# Redesigning a nanobody against a LysR-family protein

The target is a LysR-family regulatory helix-turn-helix protein from *Acinetobacter bohemicus*.

Target sequence: MQLNALRYFVMVATTGSFAATAKHFQVPPSSVSRFISGLEQEIGQQLFYRNTRSVRLTEIGENTMSKLGMYLILLISLTSRLQVRVLV

Starting nanobody, numbered sequentially along the chain: EVQLVESGGGLVQPGGSLRLSCAASGRGAIYIYMGWFRQAPGQEREFVALIRRRSGGADYSDSAKGRFTISRDNAKNTVYLQMNSLKPEDTGVYFCAALVFLDDIELYWGQGTQVTVSS

Backbone model:
């Protein structure tokens, strides 16, 4: 799984803006769109509605966001050596 | 930088209730998730509940479903965990967590608050 695709998905879902996401990560807006579309292809479902004036998550997009939080925190916690704090 | 301050822990009898609070402070952060993990003696830290700042969408561990409710007050940058029907196996240190955007995606933890469920 592309880590950048997850980071872009999370920020678009949080900010409601592809443009703000692209600016934050200092990448072209087409890169944000391409990585998110690639993620949608991998899961076989759309995460954002097409043809809306505002950025809106689909039901699958909402569920994905809700479930990603636990996994992201666990992954970051392992790299920050959560278990090492117990040894100190 | 983000700081998280938990409160509301304590000693309670089985079947009792507690309400934990976690107040977040810090400028410039865009909050993605806030929530709770817990750690019992001799165990790894485990997921309890998480809520999205924007939508209020919540996710719960299997052990929390039906007994615990996570909620938020975005104006106060605070999340709450209402814990009902507490059991001895709920005993542990409850840590507030926040996943935020600052320069990148960053994770912050509080110091933890002790919850003890014992007769």
């Amino acid at each position: 799984m592309q880590l950048n695709a997850l980071r872009y998905f999370v920020m678009v879902a949080t900010t409601g803006s592809f443009a703000a996401t692209a600016k934050h990560f200092q990448v072209p807006p087409s890169s944000v769109s391409r990585f998110i579309s690639g993620l949608e292809q991998e899961i076989g479902q759309q995460l954002f509605y097409r043809n809306t004036r505002s950025v809106r998550l689909t039901e699958i997009g909402e569920n994905t966001m809700s479930k990603l939080g636990m996994y992201l925190i666990l992954l970051i916690s392992l790299t920050s050596r959560l278990q090492v704090r117990v040894l100190v | 930088e983000v700081q998280l301050v938990e409160s509301g822990g304590g000693l309670v009898q089985p079947g009792g209730s507690l309400r934990l609070s976690c107040a977040a402070s810090g400028r410039g952060a865009i909050y993605i998730y806030m929530g709770w993990f817990r750690q019992a003696p001799g165990q790894e830290r485990e997921f309890v509940a998480l809520i999205r700042r924007r939508s209020g969408g919540a996710d719960y561990s299997d052990s929390a479903k039906g007994r615990f409710t996570i909620s938020r007050d975005n104006a106060k940058n605070t999340v709450y965990l209402q814990m009902n029907s507490l059991k001895p196996e709920d005993t542990g240190v409850y840590f507030c967590a926040a996943l935020v955007f600052l320069d990148d995606i960053e994770l912050y933890w509080g110091q933890g608050t002790q919850v003890t469920v014992s007769s």

All structures and outcomes here are computed predictions, and none has been checked by experiment.

## I32V, Y33K, D59E and D103R

In the binder's CDR1, Ile32 touches target Val10, and Tyr33 lies against target Met65 and Gly69. CDR2's Asp59 grazes target Ser66, and CDR3's Asp103 makes a backbone hydrogen bond to target His24. How do these four changes affect affinity?

They are predicted to lower it. Val32 keeps its contact, and Lys33 and Glu59 both form hydrogen bonds, but Arg103 lets go of the target. Losing that link or the tyrosine ring may outweigh the gains.

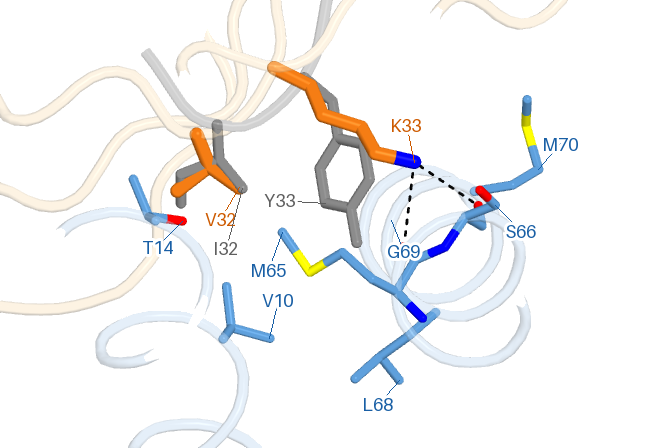
Y33K and I32V near target Val10, Met65 and Gly69, with old side chains gray, new ones orange and target residues blue. Dashes in these pictures mark polar contacts in a single prediction; the text counts only contacts that most of the models share.

## Y31N, R54T, D103T and L107A

Binder Tyr31 grazes target Thr14, whose backbone hydrogen-bonds with CDR2's Arg54. In CDR3, Asp103 bonds to target His24, and Leu107 covers target Ile73, Ile76 and Ser77. How would replacing all four alter the interaction?

It would be expected to weaken it greatly. No reliable binding arrangement emerges, so the cause is unclear, though shrinking Leu107 could uncover a hydrophobic patch.

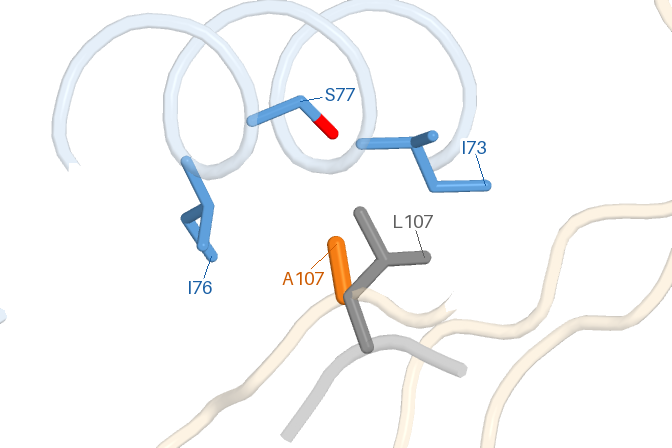
L107A beside target Ile73, Ile76 and Ser77.

## R54G

Binder Arg54 both rests against target Thr14 and bonds to its backbone. What happens to binding with R54G alone?

Predicted binding gets weaker. Gly54 hardly reaches the threonine and the hydrogen bond disappears, suggesting that arginine's reach is useful at this end of the target helix.

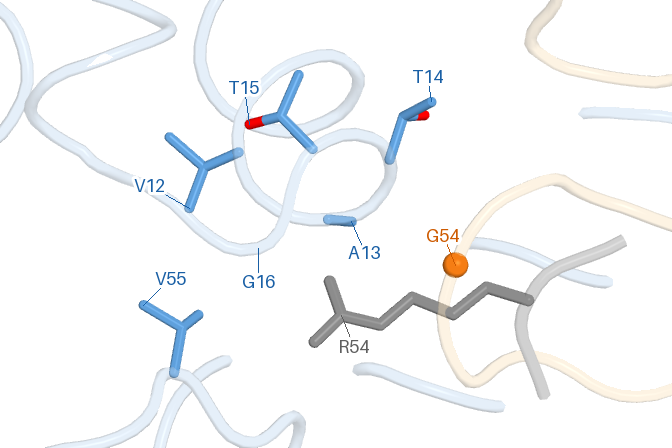
R54G near target Ala13, Thr14 and Thr15.

## R54N and L102S

Binder Arg54 holds target Thr14, while CDR3's Leu102 only brushes target His24. How does this pair of changes affect affinity?

The prediction is that it lowers it. Asn54 bonds to the backbones of target Ala13 and Thr14, and Ser102 remains peripheral. These contacts do not readily explain the decline.

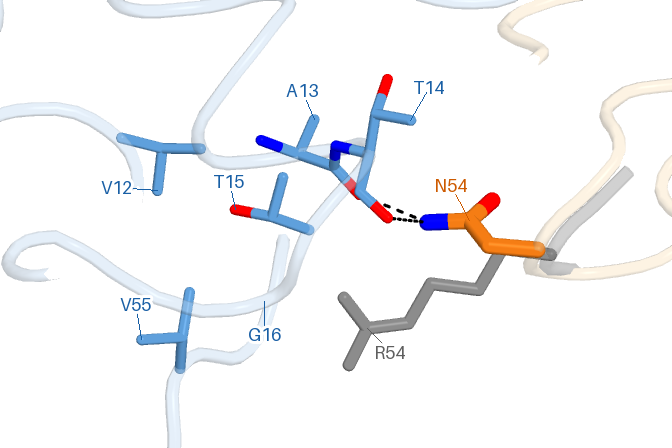
R54N beside target Ala13 and Thr14.

## A29V

Ala29, in the binder's CDR1, has no lasting contact with the target. How would valine here alter the interaction?

It is predicted to strengthen it, and A29V enters the working design. Val29 makes no steady contact either, but binder Ile30 now meets target Met11, binder Arg54 reaches target Gly16, and binder Asp59 bonds to target Ser66, while some other packing fades. The benefit looks indirect, perhaps through a repositioned loop.

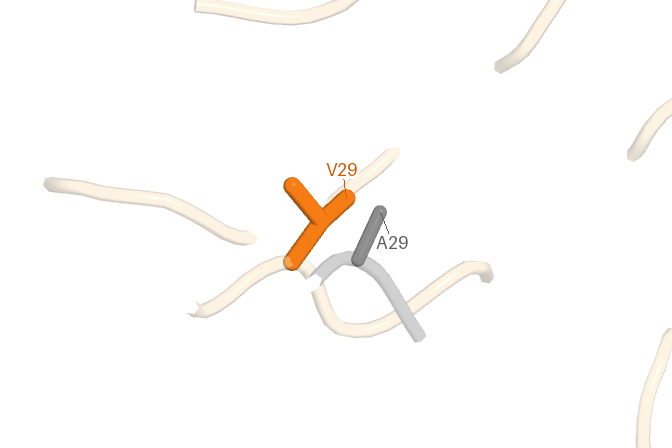
A29V, with no target residue close enough to draw.

## S55L, L99N, E106T and L107R

In CDR3, Leu99 and Leu107 together cover target Leu72, Ile73 and Ile76. Binder Glu106 skims the last of these, and CDR2's Ser55 has no steady partner. What happens to binding with these replacements?

It gets far weaker in the prediction, which finds no dependable placement. Polar and charged side chains probably suit this greasy helix face poorly, although neither leucine change is tested alone.

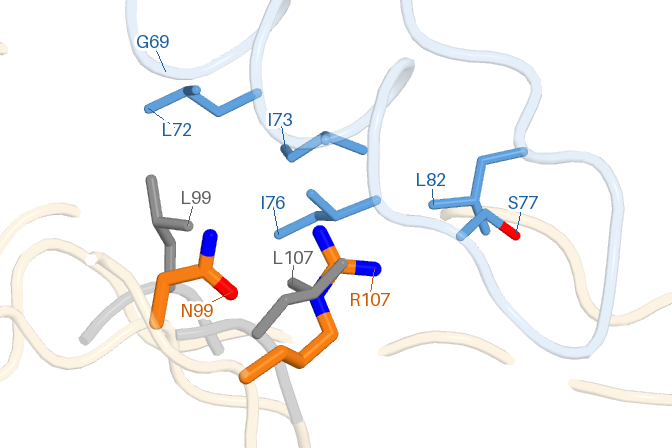
L107R and L99N near target Leu72, Ile73 and Ile76.

## R52M and G57R

CDR2's Arg52 forms a salt bridge with target Glu62, hydrogen-bonds to that residue's backbone and to target Ser66, and leans on target Met65. Binder Gly57 makes no regular contact. How does this variant affect affinity?

Predicted affinity falls sharply. Met52 retains only the packing, and Arg57 bonds to target Asn63. An arginine added nearby apparently cannot replace the polar links lost at position 52.

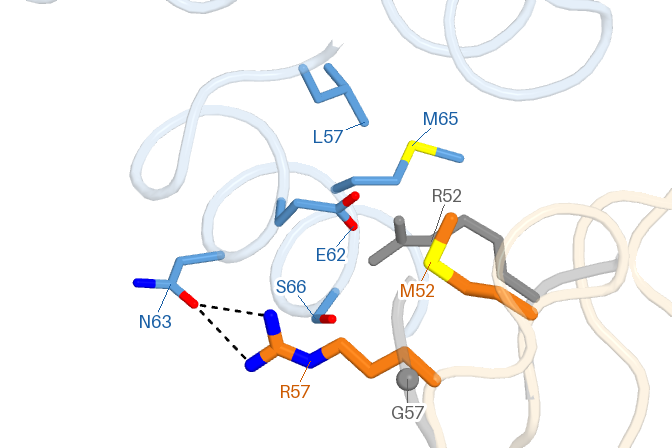
R52M and G57R near target Glu62, Asn63 and Met65.

## D59F, F101L, L102F and L107F

Binder Asp59 bonds to target Ser66. In CDR3, Phe101 nestles against target Val10, Met11 and Phe25, Leu102 brushes target His24, and Leu107 covers target Ile73 and Ile76. How would these changes alter the interaction?

They would be expected to weaken it. The binder shifts: Leu101 loses target Val10, and Phe107 trades target Ile73 for Leu72. Binder Phe59 rests on the serine, and Phe102 makes a backbone bond to the histidine. Shape seems to matter even among hydrophobic side chains.

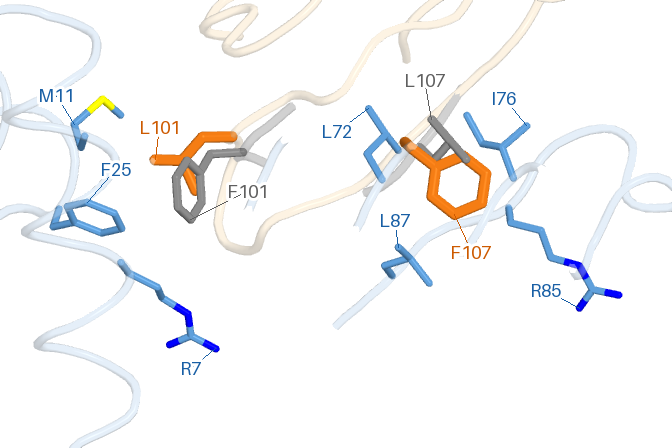
L107F and F101L near target Met11, Phe25, Leu72 and Ile76, with the old binder laid onto the new pose.

## D59Q and D103P

In the working design, Asp59 bonds to target Ser66, while Asp103 no longer has a steady contact. What happens to binding with glutamine and proline in their places?

Predicted binding improves greatly, and both changes are kept. Gln59 lies against target Ser66, and Pro103 restores the backbone hydrogen bond to target His24. Proline may steady CDR3 in a useful shape, though the removal of either negative charge could also contribute.

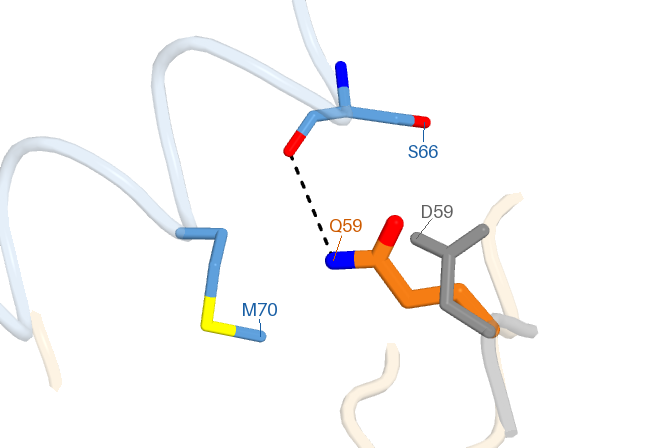
D59Q beside target Ser66 and Met70.

## I32D, Y33L, F101M and L107A

Binder Ile32 and Phe101 share the patch around target Val10. Binder Tyr33 bonds to the backbone of target Met65, and Leu107 covers target Ile73 and Ile76. How does replacing them affect affinity?

It is predicted to lower it greatly. Asp32 leaves the valine, Leu33 loses the hydrogen bond, and Met101 gives up target Met11 and Phe25, although Ala107 keeps its neighbors. A charge beside a nonpolar patch and thinner packing are both plausible causes.

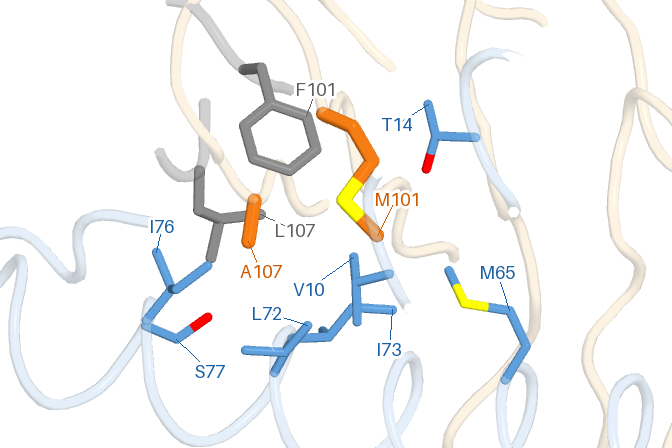
F101M and L107A near target Val10, Thr14, Ile73 and Ile76.

## S55G, G57S, A58T and D104E

CDR2's Ser55, Gly57 and Ala58 lack steady contacts, while CDR3's Asp104 forms a salt bridge with target Arg7. How would these changes alter the interaction?

They are predicted to strengthen it, and all four join the working design. Glu104 keeps the bridge, and Ser57 just reaches target Glu62. Binder Arg52 gains a bond to the backbone of target Ala13, and binder Arg54 meets target Thr15. Either the longer acid or an adjusted CDR2 could be responsible.

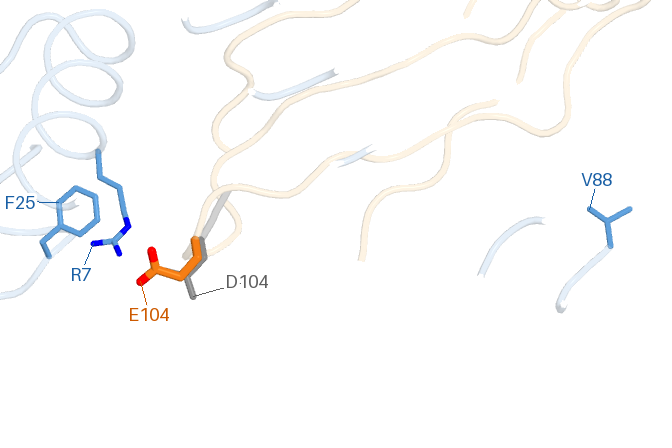
D104E near target Arg7 and Phe25.

## R54K, S57K, L99I and E104L

Binder Arg54 spans target Thr14 to Gly16, and Ser57 grazes target Glu62. In CDR3, Leu99 touches target Leu72 and Ile73, and Glu104 pairs with target Arg7. What happens to binding in this variant?

Computed binding gets much weaker. Lys54 keeps only target Thr14, Lys57 stays marginal, Ile99 loses target Ile73, and Leu104 cannot form a salt bridge. These losses probably add up.

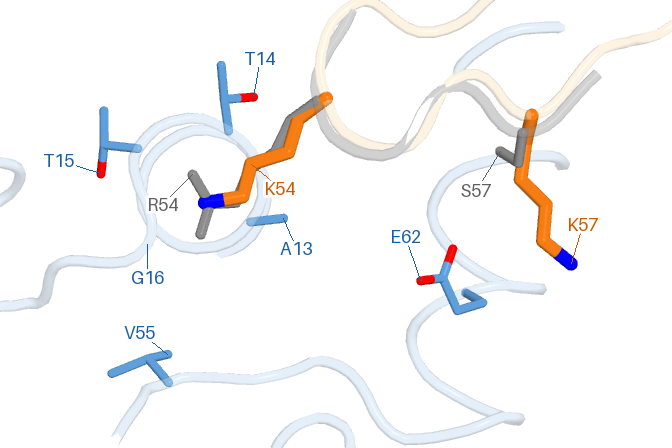
R54K and S57K near target Thr14, Gly16 and Glu62.

## R52I

Binder Arg52 now links target Glu62 and the backbone of target Ala13 while resting on target Met65. How does isoleucine here affect affinity?

Predicted affinity drops steeply. Ile52 sits against target Met65 and Ser66, but the salt bridge and hydrogen bond vanish. This isolated change agrees with the methionine variant in suggesting that packing alone is not enough here.

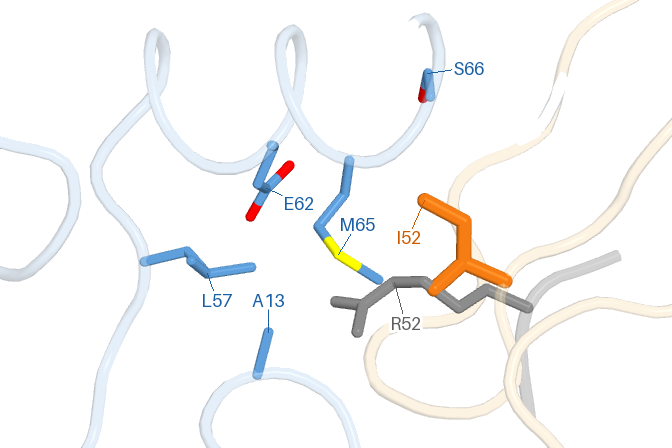
R52I among target Ala13, Glu62, Met65 and Ser66.

## Y33H and Q59D

Binder Tyr33 lies over target Gly69 and bonds to the backbone of target Met65, while binder Gln59 touches target Ser66. How would this pair of changes alter the interaction?

It would be expected to weaken it severely, with no trustworthy complex to inspect. Histidine may be too short to stand in for tyrosine. Earlier designs docked with Asp59, but its return may share the blame.

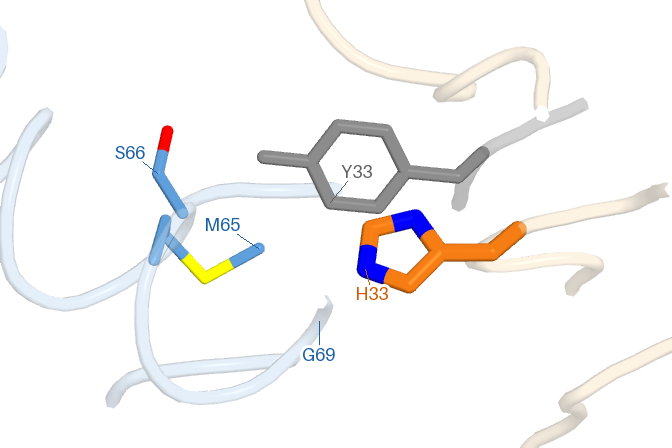
Y33H beside target Met65, Ser66 and Gly69.

## I30H, R54H, F101A and P103L

Binder Ile30 and Phe101 meet at target Met11, Arg54 spans target Thr14 to Gly16, and Pro103 bonds to target His24. What happens to binding when all four are replaced?

It is predicted to get far weaker. His30 keeps target Met11 and adds Thr15, but Ala101 loses target Val10 and Phe25. Binder His54 and Leu103 make only glancing contact, and Glu104 loses its salt bridge. A loosened CDR3 may explain much of the drop.

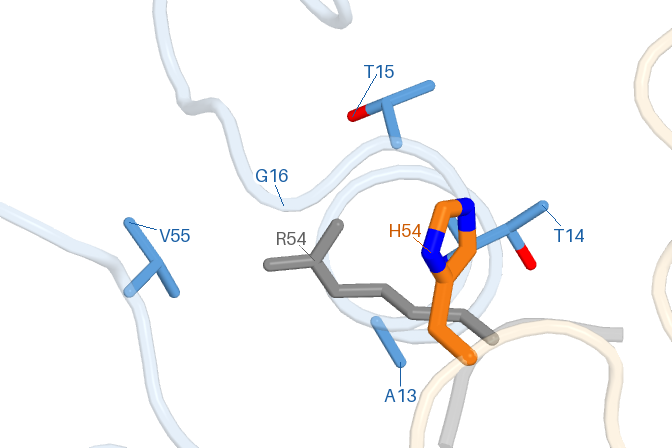
R54H near target Ala13, Thr14 and Gly16.

## Y33F, L50Y, R52N and L107S

Binder Tyr33 bonds to target Met65, and Arg52 pairs with target Glu62. CDR2's Leu50 and CDR3's Leu107 both press on target Ile73. How do these changes affect affinity?

They lower predicted affinity greatly, leaving no convincing placement. The variant removes a hydroxyl, a positive charge and nonpolar surface while adding bulk at position 50, and any of these could matter.

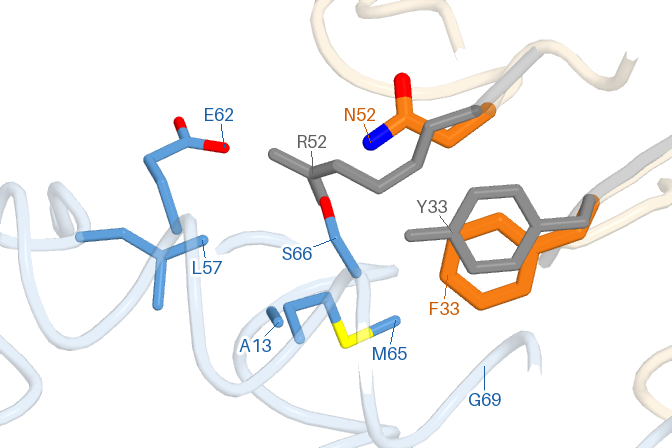
Y33F and R52N near target Glu62, Met65 and Gly69, with the variant laid onto the earlier design's pose.

## What this target wants from a binder

The best design carries A29V, S55G, G57S, A58T, D59Q, D103P and D104E. Its interface is modelled with confidence, and it is predicted to bind far better than the start.

Final sequence: EVQLVESGGGLVQPGGSLRLSCAASGRGVIYIYMGWFRQAPGQEREFVALIRRRGGSTQYSDSAKGRFTISRDNAKNTVYLQMNSLKPEDTGVYFCAALVFLPEIELYWGQGTQVTVSS

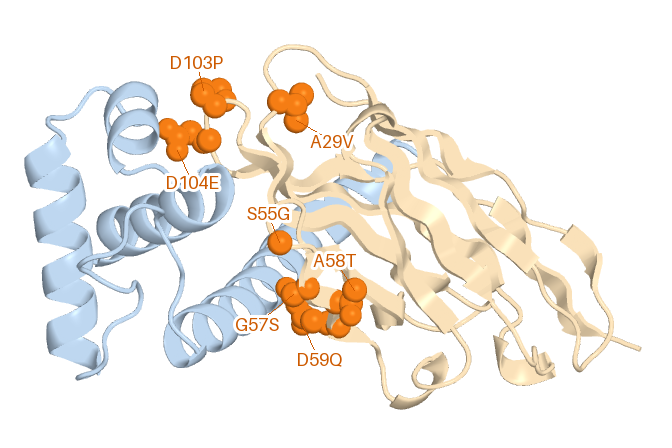
The final complex, with the target pale blue, the binder pale orange and side chains that differ from the start as orange spheres.

The predictions favor well-fitted hydrophobic side chains on two target patches. Binder Phe37, Leu50, Leu99 and Leu107 gather around target Ile73, with framework Phe47 nearby on target Met70. Binder Ile30, Ile32 and Phe101 cover the patch formed by target Val10, Met11 and Phe25.

Among polar contacts, the clearest evidence supports long, positively charged arginines at binder position 52, facing target Glu62, and at 54, along target Thr14 to Gly16. Combined changes also point to a hydrogen-bonding tyrosine at 33, glutamine at 59, proline at 103 and an acid at 104 opposite target Arg7. Binder Val29 appears to help indirectly, while the salt bridge from framework Glu44 to target Arg81 remains untested.

The predictions disfavor replacing either arginine, and they go against variants that shrink the hydrophobic contacts or make them polar. Even conservative swaps at those nonpolar positions call for caution.